Researcher: An isoleucine in a β-strand, met by two separate binder strands, marks this site on dynein light chain from Schistosomatidae.

The target sequence: MEISPNLIESSETKALVCHTDMSQSMQDDIITICLKYWNSCHSSLDTPACIKNALDKKYGSAWHCIIGDEYNSCVTHDSQCFLDFKFEKKSFMVYKTSL

The starting 81-residue minibinder: MAIKVYPRGAKGELDIKLYAVEEGGVDIPVVEITAENGKTVSFELPSSRVVDLLIRHLRENGIPVRVEETEEYKAYVRANQ

Predicted structure:
Amino acid sequence: MEISPNLIESSETKALVCHTDMSQSMQDDIITICLKYWNSCHSSLDTPACIKNALDKKYGSAWHCIIGDEYNSCVTHDSQCFLDFKFEKKSFMVYKTSL
Amino acid sequence: MAIKVYPRGAKGELDIKLYAVEEGGVDIPVVEITAENGKTVSFELPSSRVVDLLIRHLRENGIPVRVEETEEYKAYVRANQ
């Protein structure tokens, strides 16, 4: 079953992409994955690990996930494998590195 | 690998809580940093060795940290000696 684009742009909230070097289709897919776990997990501590694992399985390792209110970060990443977005005042950063 | 992640606008002591989460049959260390203003950031790291490097980096830069290890994290560290 194909996921409708409307799931990322729900009428209740929208993801605001801040910075990325990914294709639009990859951004949409990864946002969908991130929000799936954000909405289903009851602990902010489980969510980054769940997202990382899902991305590793779908796109190859090694992905990393940072979730927080407002934070500073300095990371290096593979080309076309970085996404920084906000949803409901939380900042999500996912990126892939070489092993 | 140097990783620098901390809450923006934070002053004073950081509370760092260390967890281990099982995903896909492997244990993953997870770090939660909370500043005095209540802002938090959470992220996974590849190993306890990298967690130790993060904590050392914060202390070497004059940032006081209080570290709490969950029982899950302690067990994870012992299992990966």
């Amino acid at each position: 079953m194909e996921i409708s684009p409307n799931l990322i742009e729900s009428s209740e909230t929208k993801a605001l992409v801040c910075h990325t070097d990914m294709s639009q289709s990859m951004q949409d897919d990864i946002i969908t994955i991130c929000l799936k776990y954000w909405n289903s997990c009851h602990s902010s501590l489980d969510t980054p690990a769940c997202i990382k694992n899902a991305l590793d399985k779908k796109y190859g390792s090694a992905w990393h996930c940072i979730i927080g209110d407002e934070y500073n970060s300095c990371v290096t990443h593979d080309s076309q494998c970085f996404l920084d977005f906000k949803f409901e005042k939380k900042s999500f950063m996912v990126y892939k590195t070489s092993l | 690998m140097a990783i620098k992640v901390y809450p923006r606008g934070a002053k004073g002591e950081l509370d760092i809580k260390l967890y281990a989460v099982e995903e896909g049959g492997v244990d993953i260390p997870v770090v939660e940093i909370t500043a005095e203003n209540g802002k938090t950031v959470s992220f996974e790291l590849p190993s306890s060795r990298v967690v130790d490097l993060l904590i050392r980096h914060l202390r070497e830069n004059g940032i006081p940290v209080r570290v709490e290890e969950t029982e899950e994290y302690k067990a994870y560290v012992r299992a990966n000696q």

Modeller: That residue is target Ile66, touched by binder Val5 in strand 1 and Phe43 in strand 4. Binder strands 2 and 3 lie against a target helix. Every structure and outcome here is inferred from computation rather than measured.

Researcher: Does E44Q undermine what the parent sequence, our best so far, does well?

Modeller: Yes, predicted binding suffers badly. Binder Glu44, in strand 4, rests against target Pro48, Lys52 and His64, hydrogen-bonding to His64 and the Cys65 backbone. Glutamine removes a charge that may suit Lys52, but the variant cannot be placed reliably.

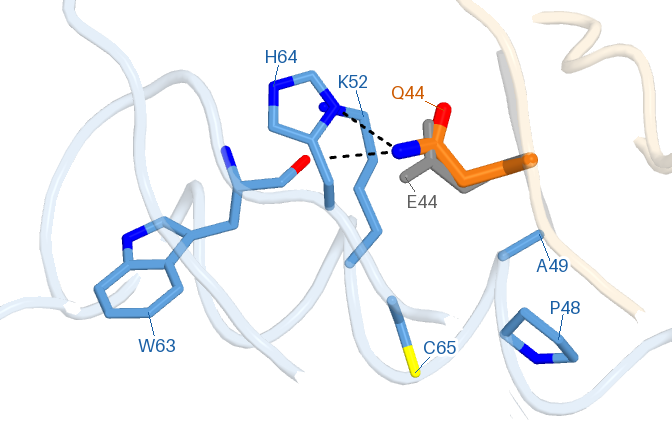
E44Q near target Pro48, Lys52 and His64, with the old side chain gray, the new one orange and target residues blue. These views use one predicted model apiece and draw its polar contacts as dashes; some don't hold up in repeat predictions, and the text doesn't count them.

Researcher: Say whether P7A+E23L raises binding.

Modeller: It doesn't; it sharply lowers predicted binding. Binder Pro7, in strand 1, only grazes target Glu70 and Tyr71, while Glu23, in strand 2, meets target Ala49, Cys50 and Asn53. No dependable complex emerges, and neither substitution can be blamed alone.

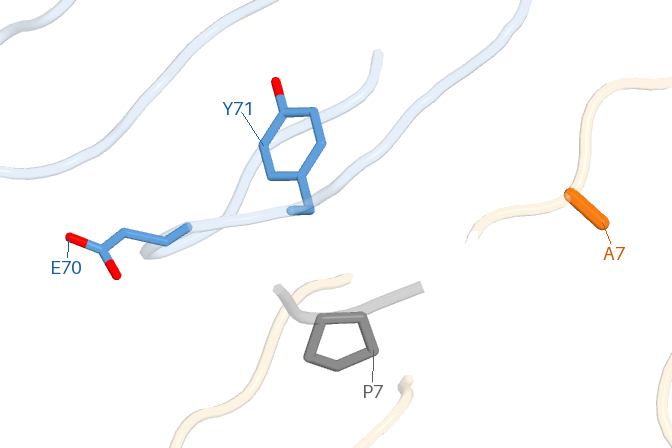
P7A, overlaid on the parent's pose, beside target Glu70 and Tyr71.

Researcher: Describe the change in predicted affinity from E44W.

Modeller: Predicted affinity falls. Tryptophan replaces the hydrogen-bonding carboxylate with a bulky ring that may fit poorly between target Pro48 and His64, though its placement is uncertain.

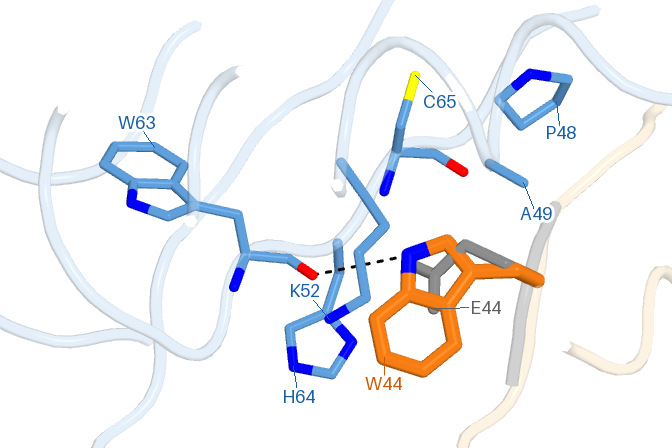
E44W beside target Pro48, Lys52 and His64.

Researcher: How would V5Q change the interaction?

Modeller: It would be expected to weaken it greatly. Binder Val5 gives target Ile66 a nonpolar partner, a role that longer, polar glutamine probably fills poorly. The new contacts are unresolved.

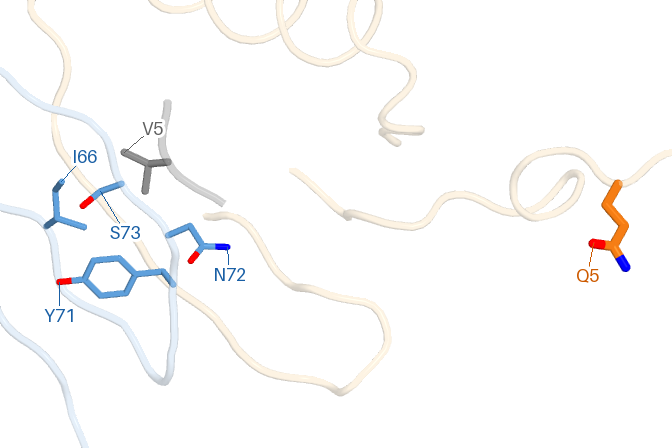
V5Q, overlaid on the parent's pose, near target Ile66, Tyr71 and Ser73.

Researcher: Does F43Y undermine the parent sequence?

Modeller: Yes, severely, in the prediction. Binder Phe43 also leans on target Ile66, and tyrosine adds length and a hydroxyl that may be hard to bury there. No trustworthy pose confirms this.

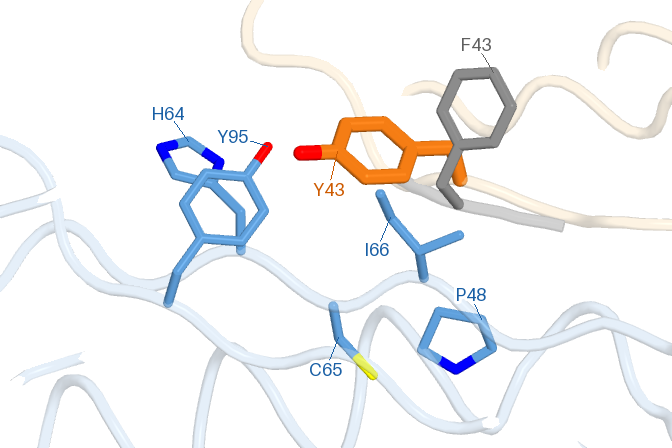
F43Y, overlaid on the parent's pose, near target His64, Ile66 and Tyr95.

Researcher: Say whether I28V raises binding.

Modeller: It doesn't; modelled binding drops steeply, and the pose becomes uncertain. Binder Ile28, in strand 3, touches Ala49 and Lys52 on the target helix. Valine, one carbon smaller, may not reach them as well.

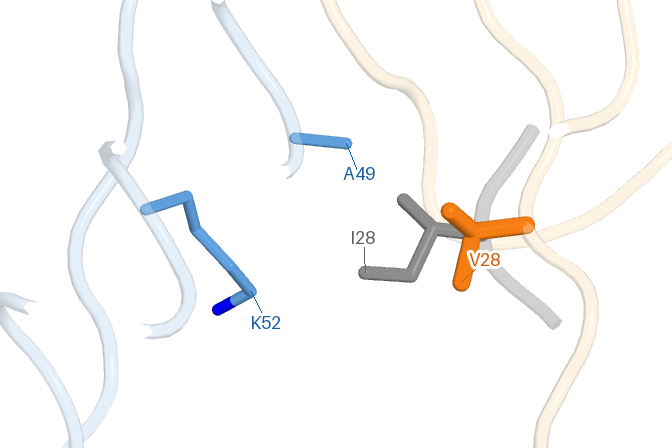
I28V beside target Ala49 and Lys52.

Researcher: Describe what E44R does to predicted affinity.

Modeller: It falls a long way. Where glutamate offers target Lys52 an opposite charge, arginine brings a like charge and extra length. Repulsion or crowding is plausible, but the binder has no clear placement.

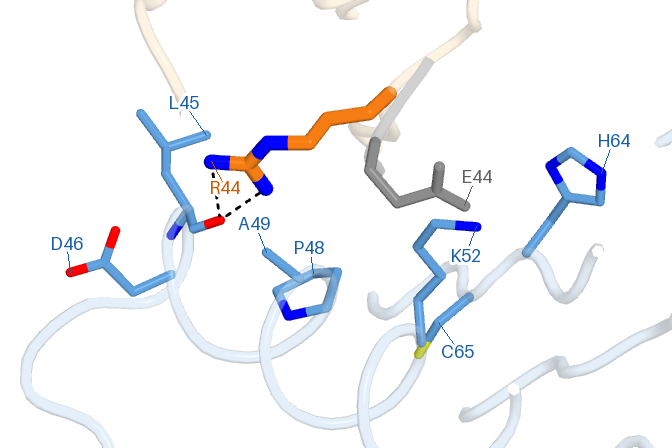
E44R near target Asp46, Pro48, Lys52 and His64.

Researcher: How would K4I+S42V change the interaction?

Modeller: It would weaken the modelled interaction. Binder Lys4, in strand 1, and Ser42, in strand 4, pair backbone to backbone with target Cys74 and Ile67 respectively. Both replacements normally suit strands, and with the new arrangement unresolved, the contacts don't explain the loss.

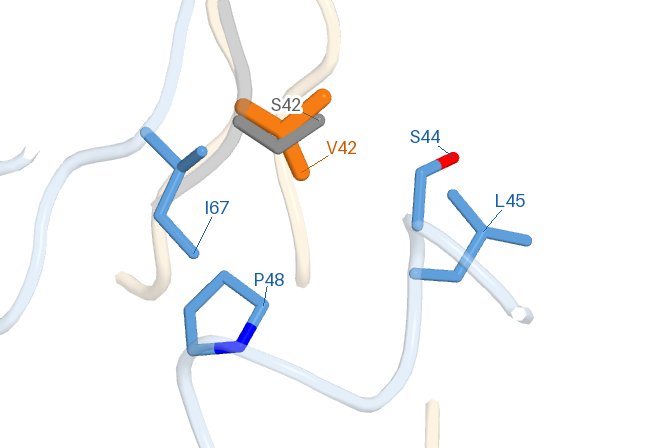
S42V beside target Ser44, Leu45 and Ile67.

Researcher: Does V5N+S42T undermine the existing interface?

Modeller: Yes, predicted binding is far weaker, with no settled pose. Asparagine, like glutamine earlier, would put a polar amide against target Ile66. Threonine could in principle keep the backbone bond to target Ile67, but this trial cannot separate their effects.

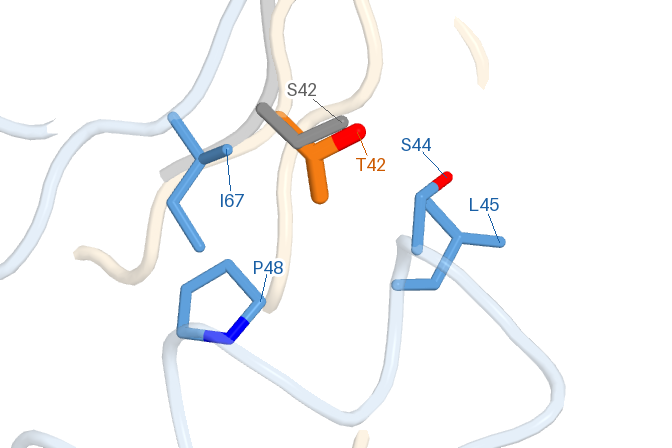
S42T, overlaid on the parent's pose, beside target Ser44, Leu45 and Ile67.

Researcher: Say whether S42N raises binding.

Modeller: It does, by a large predicted margin, and S42N joins the parent sequence. Binder Asn42 keeps serine's backbone bond to target Ile67, while binder Lys4 now also nestles against target Cys74. That small difference doesn't readily explain so large a gain.

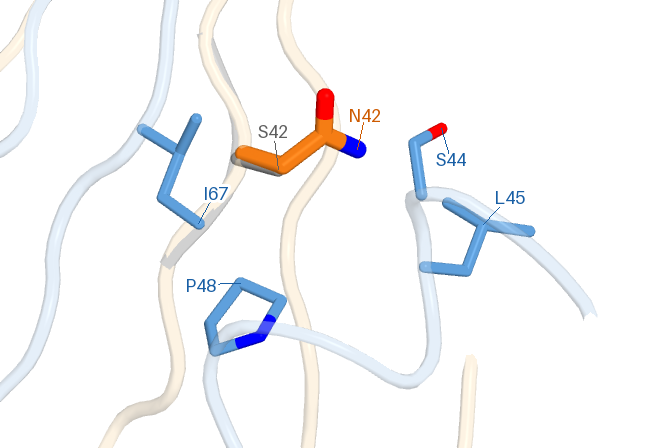
S42N beside target Ser44, Leu45 and Ile67.

Researcher: Describe the change in predicted affinity from E23Y+F43Q.

Modeller: It falls sharply. Binder Tyr23 keeps target Cys50 and Asn53 but loses Ala49, and binder Gln43 still touches target Ile66. Elsewhere, binder Arg8 loses its hydrogen bond to target Asn72, although binder Val5, Glu44 and Pro46 gain contacts with target Ser73, Cys65 and His64 respectively. A polar amide against Ile66 may be costly, but either substitution could be responsible.

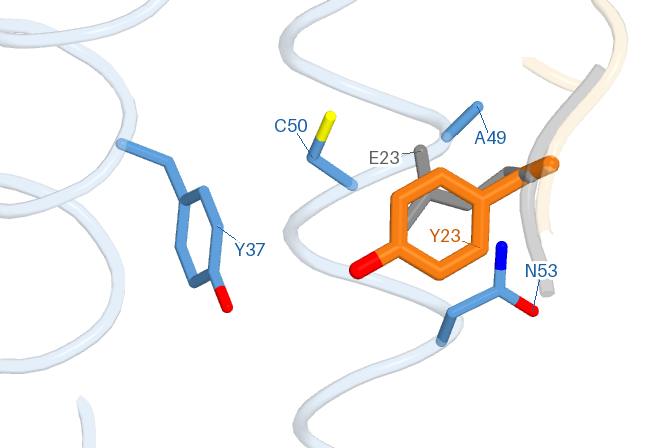
E23Y near target Ala49, Cys50 and Asn53.

Researcher: How would F43A change the interaction?

Modeller: It would strengthen it greatly, by prediction, so the parent sequence now carries S42N+F43A. Alanine still reaches target Ile66, and the binder's N-terminus engages further: Met1 meets target Tyr95, Ala2 pairs with the backbone of target Thr76, and Ile3 touches target Val75. Removing the ring may let strand 1 settle more fully.

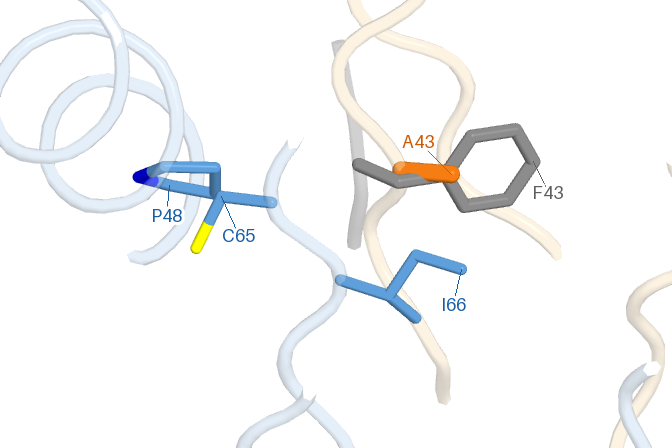
F43A beside target Pro48, Cys65 and Ile66.

Researcher: Does E32R+A43S undermine what that parent does well?

Modeller: Yes, computed binding is much weaker. Binder Arg32, in strand 3, touches target Leu45 as glutamate does, and binder Ser43 stays against target Ile66, but binder Val21 loses target Ala49. A hydroxyl beside nonpolar Ile66 may be unfavorable, though the charge reversal could also contribute.

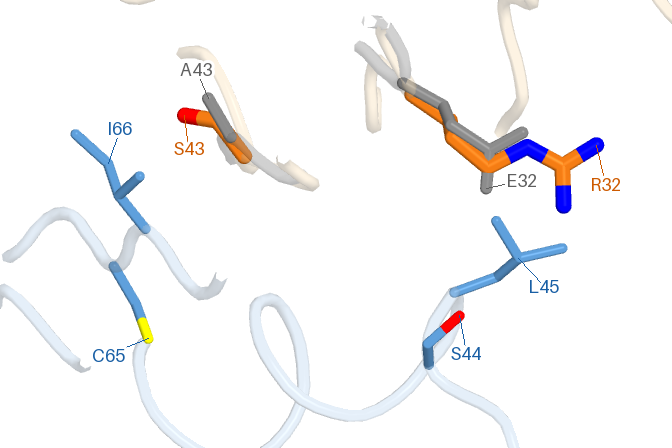
E32R+A43S near target Leu45, Cys65 and Ile66.

Researcher: Say whether M1T+V41H raises binding.

Modeller: It doesn't; expected binding is far lower, and the complex is poorly defined. In the parent sequence, terminal Met1 lies against target His64 and Tyr95, and Val41, in strand 4, against target Gly68 and Tyr71. Both replacements are more polar, so either might spoil that packing.

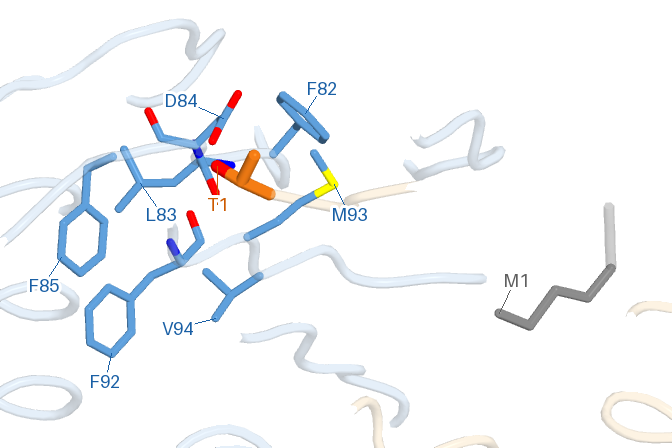
M1T, overlaid on the parent's pose, with target Phe82, Asp84 and Met93.

Researcher: Describe how predicted affinity responds to N42Y+E44A.

Modeller: It rises, and both substitutions enter the parent sequence. Binder Tyr42 keeps the backbone bond to target Ile67 and adds packing against target Ser44 and Leu45. Binder Ala44 gives up glutamate's side-chain hydrogen bonds but retains target Pro48, Lys52 and the backbone pairing with Cys65. Binder Ile28 gains target Lys52 and Asn53, and binder Ala2 bonds further to target Thr76, while binder Met1, Ile3 and Val5 lose some packing.

Glutamate is thus dispensable in this background. Alanine may fit where glutamine, tryptophan and arginine do not, or tyrosine may outweigh its cost.

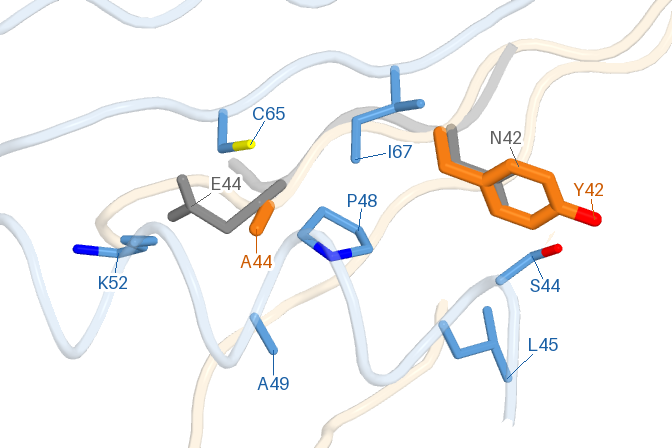
N42Y+E44A near target Ser44, Leu45, Pro48 and Lys52.

Researcher: How would E23L alone change the interaction?

Modeller: It likely wouldn't change it; predicted binding is about level, and the parent sequence keeps Glu23. Leucine retains target Cys50 and Asn53 and adds Ala49 without evident benefit. This casts suspicion on P7A in the earlier pair, although the background differs.

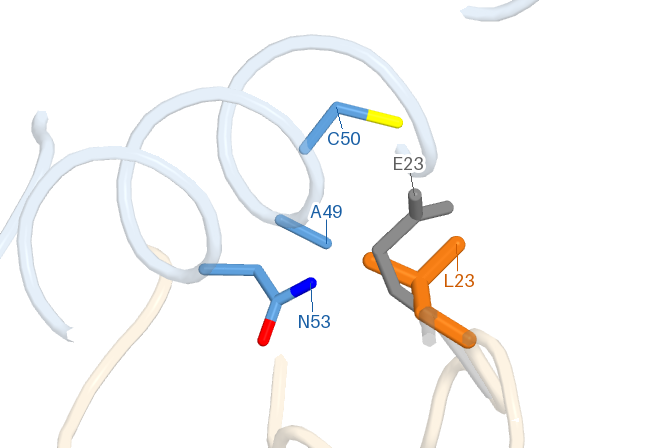
E23L beside target Ala49, Cys50 and Asn53.

Researcher: Which design ranks best overall?

Modeller: The one carrying S42Y+F43A+E44A, predicted to bind far better than the start: MAIKVYPRGAKGELDIKLYAVEEGGVDIPVVEITAENGKTVYAALPSSRVVDLLIRHLRENGIPVRVEETEEYKAYVRANQ

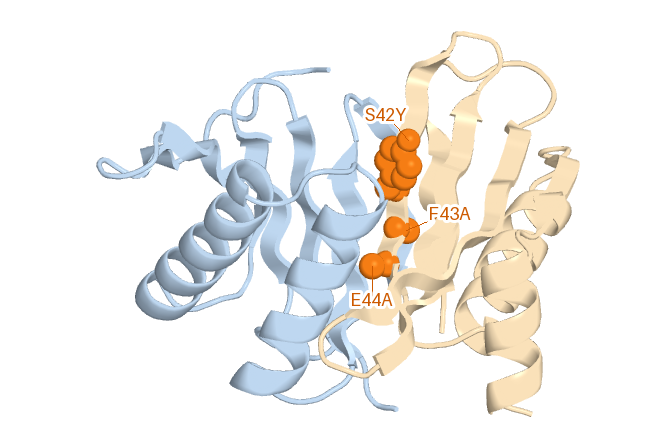
The final complex, with the target pale blue, the binder pale orange and the side chains of S42Y+F43A+E44A as orange spheres.

Researcher: What does this target want from a binder?

Modeller: The predictions favor backbone pairing along two target strands. Binder Ala2, Lys4, Tyr6 and Arg8 pair with target Thr76, Cys74, Asn72 and Glu70, and binder Tyr42 and Ala44 with target Ile67 and Cys65.

Against target Ile66, they favor compact nonpolar side chains: valine at binder position 5 and alanine at 43. Toward the target helix, they favor isoleucine at 28 and tyrosine at 42 combined with alanine at 44, while 23 accepts glutamate or leucine.

They disfavor aromatic bulk at 43, polar groups facing Ile66, shortening Ile28, and glutamine, tryptophan or arginine at 44. Binder Met1, Pro7, Glu32 and Val41 are safest kept, though that evidence comes only from paired substitutions.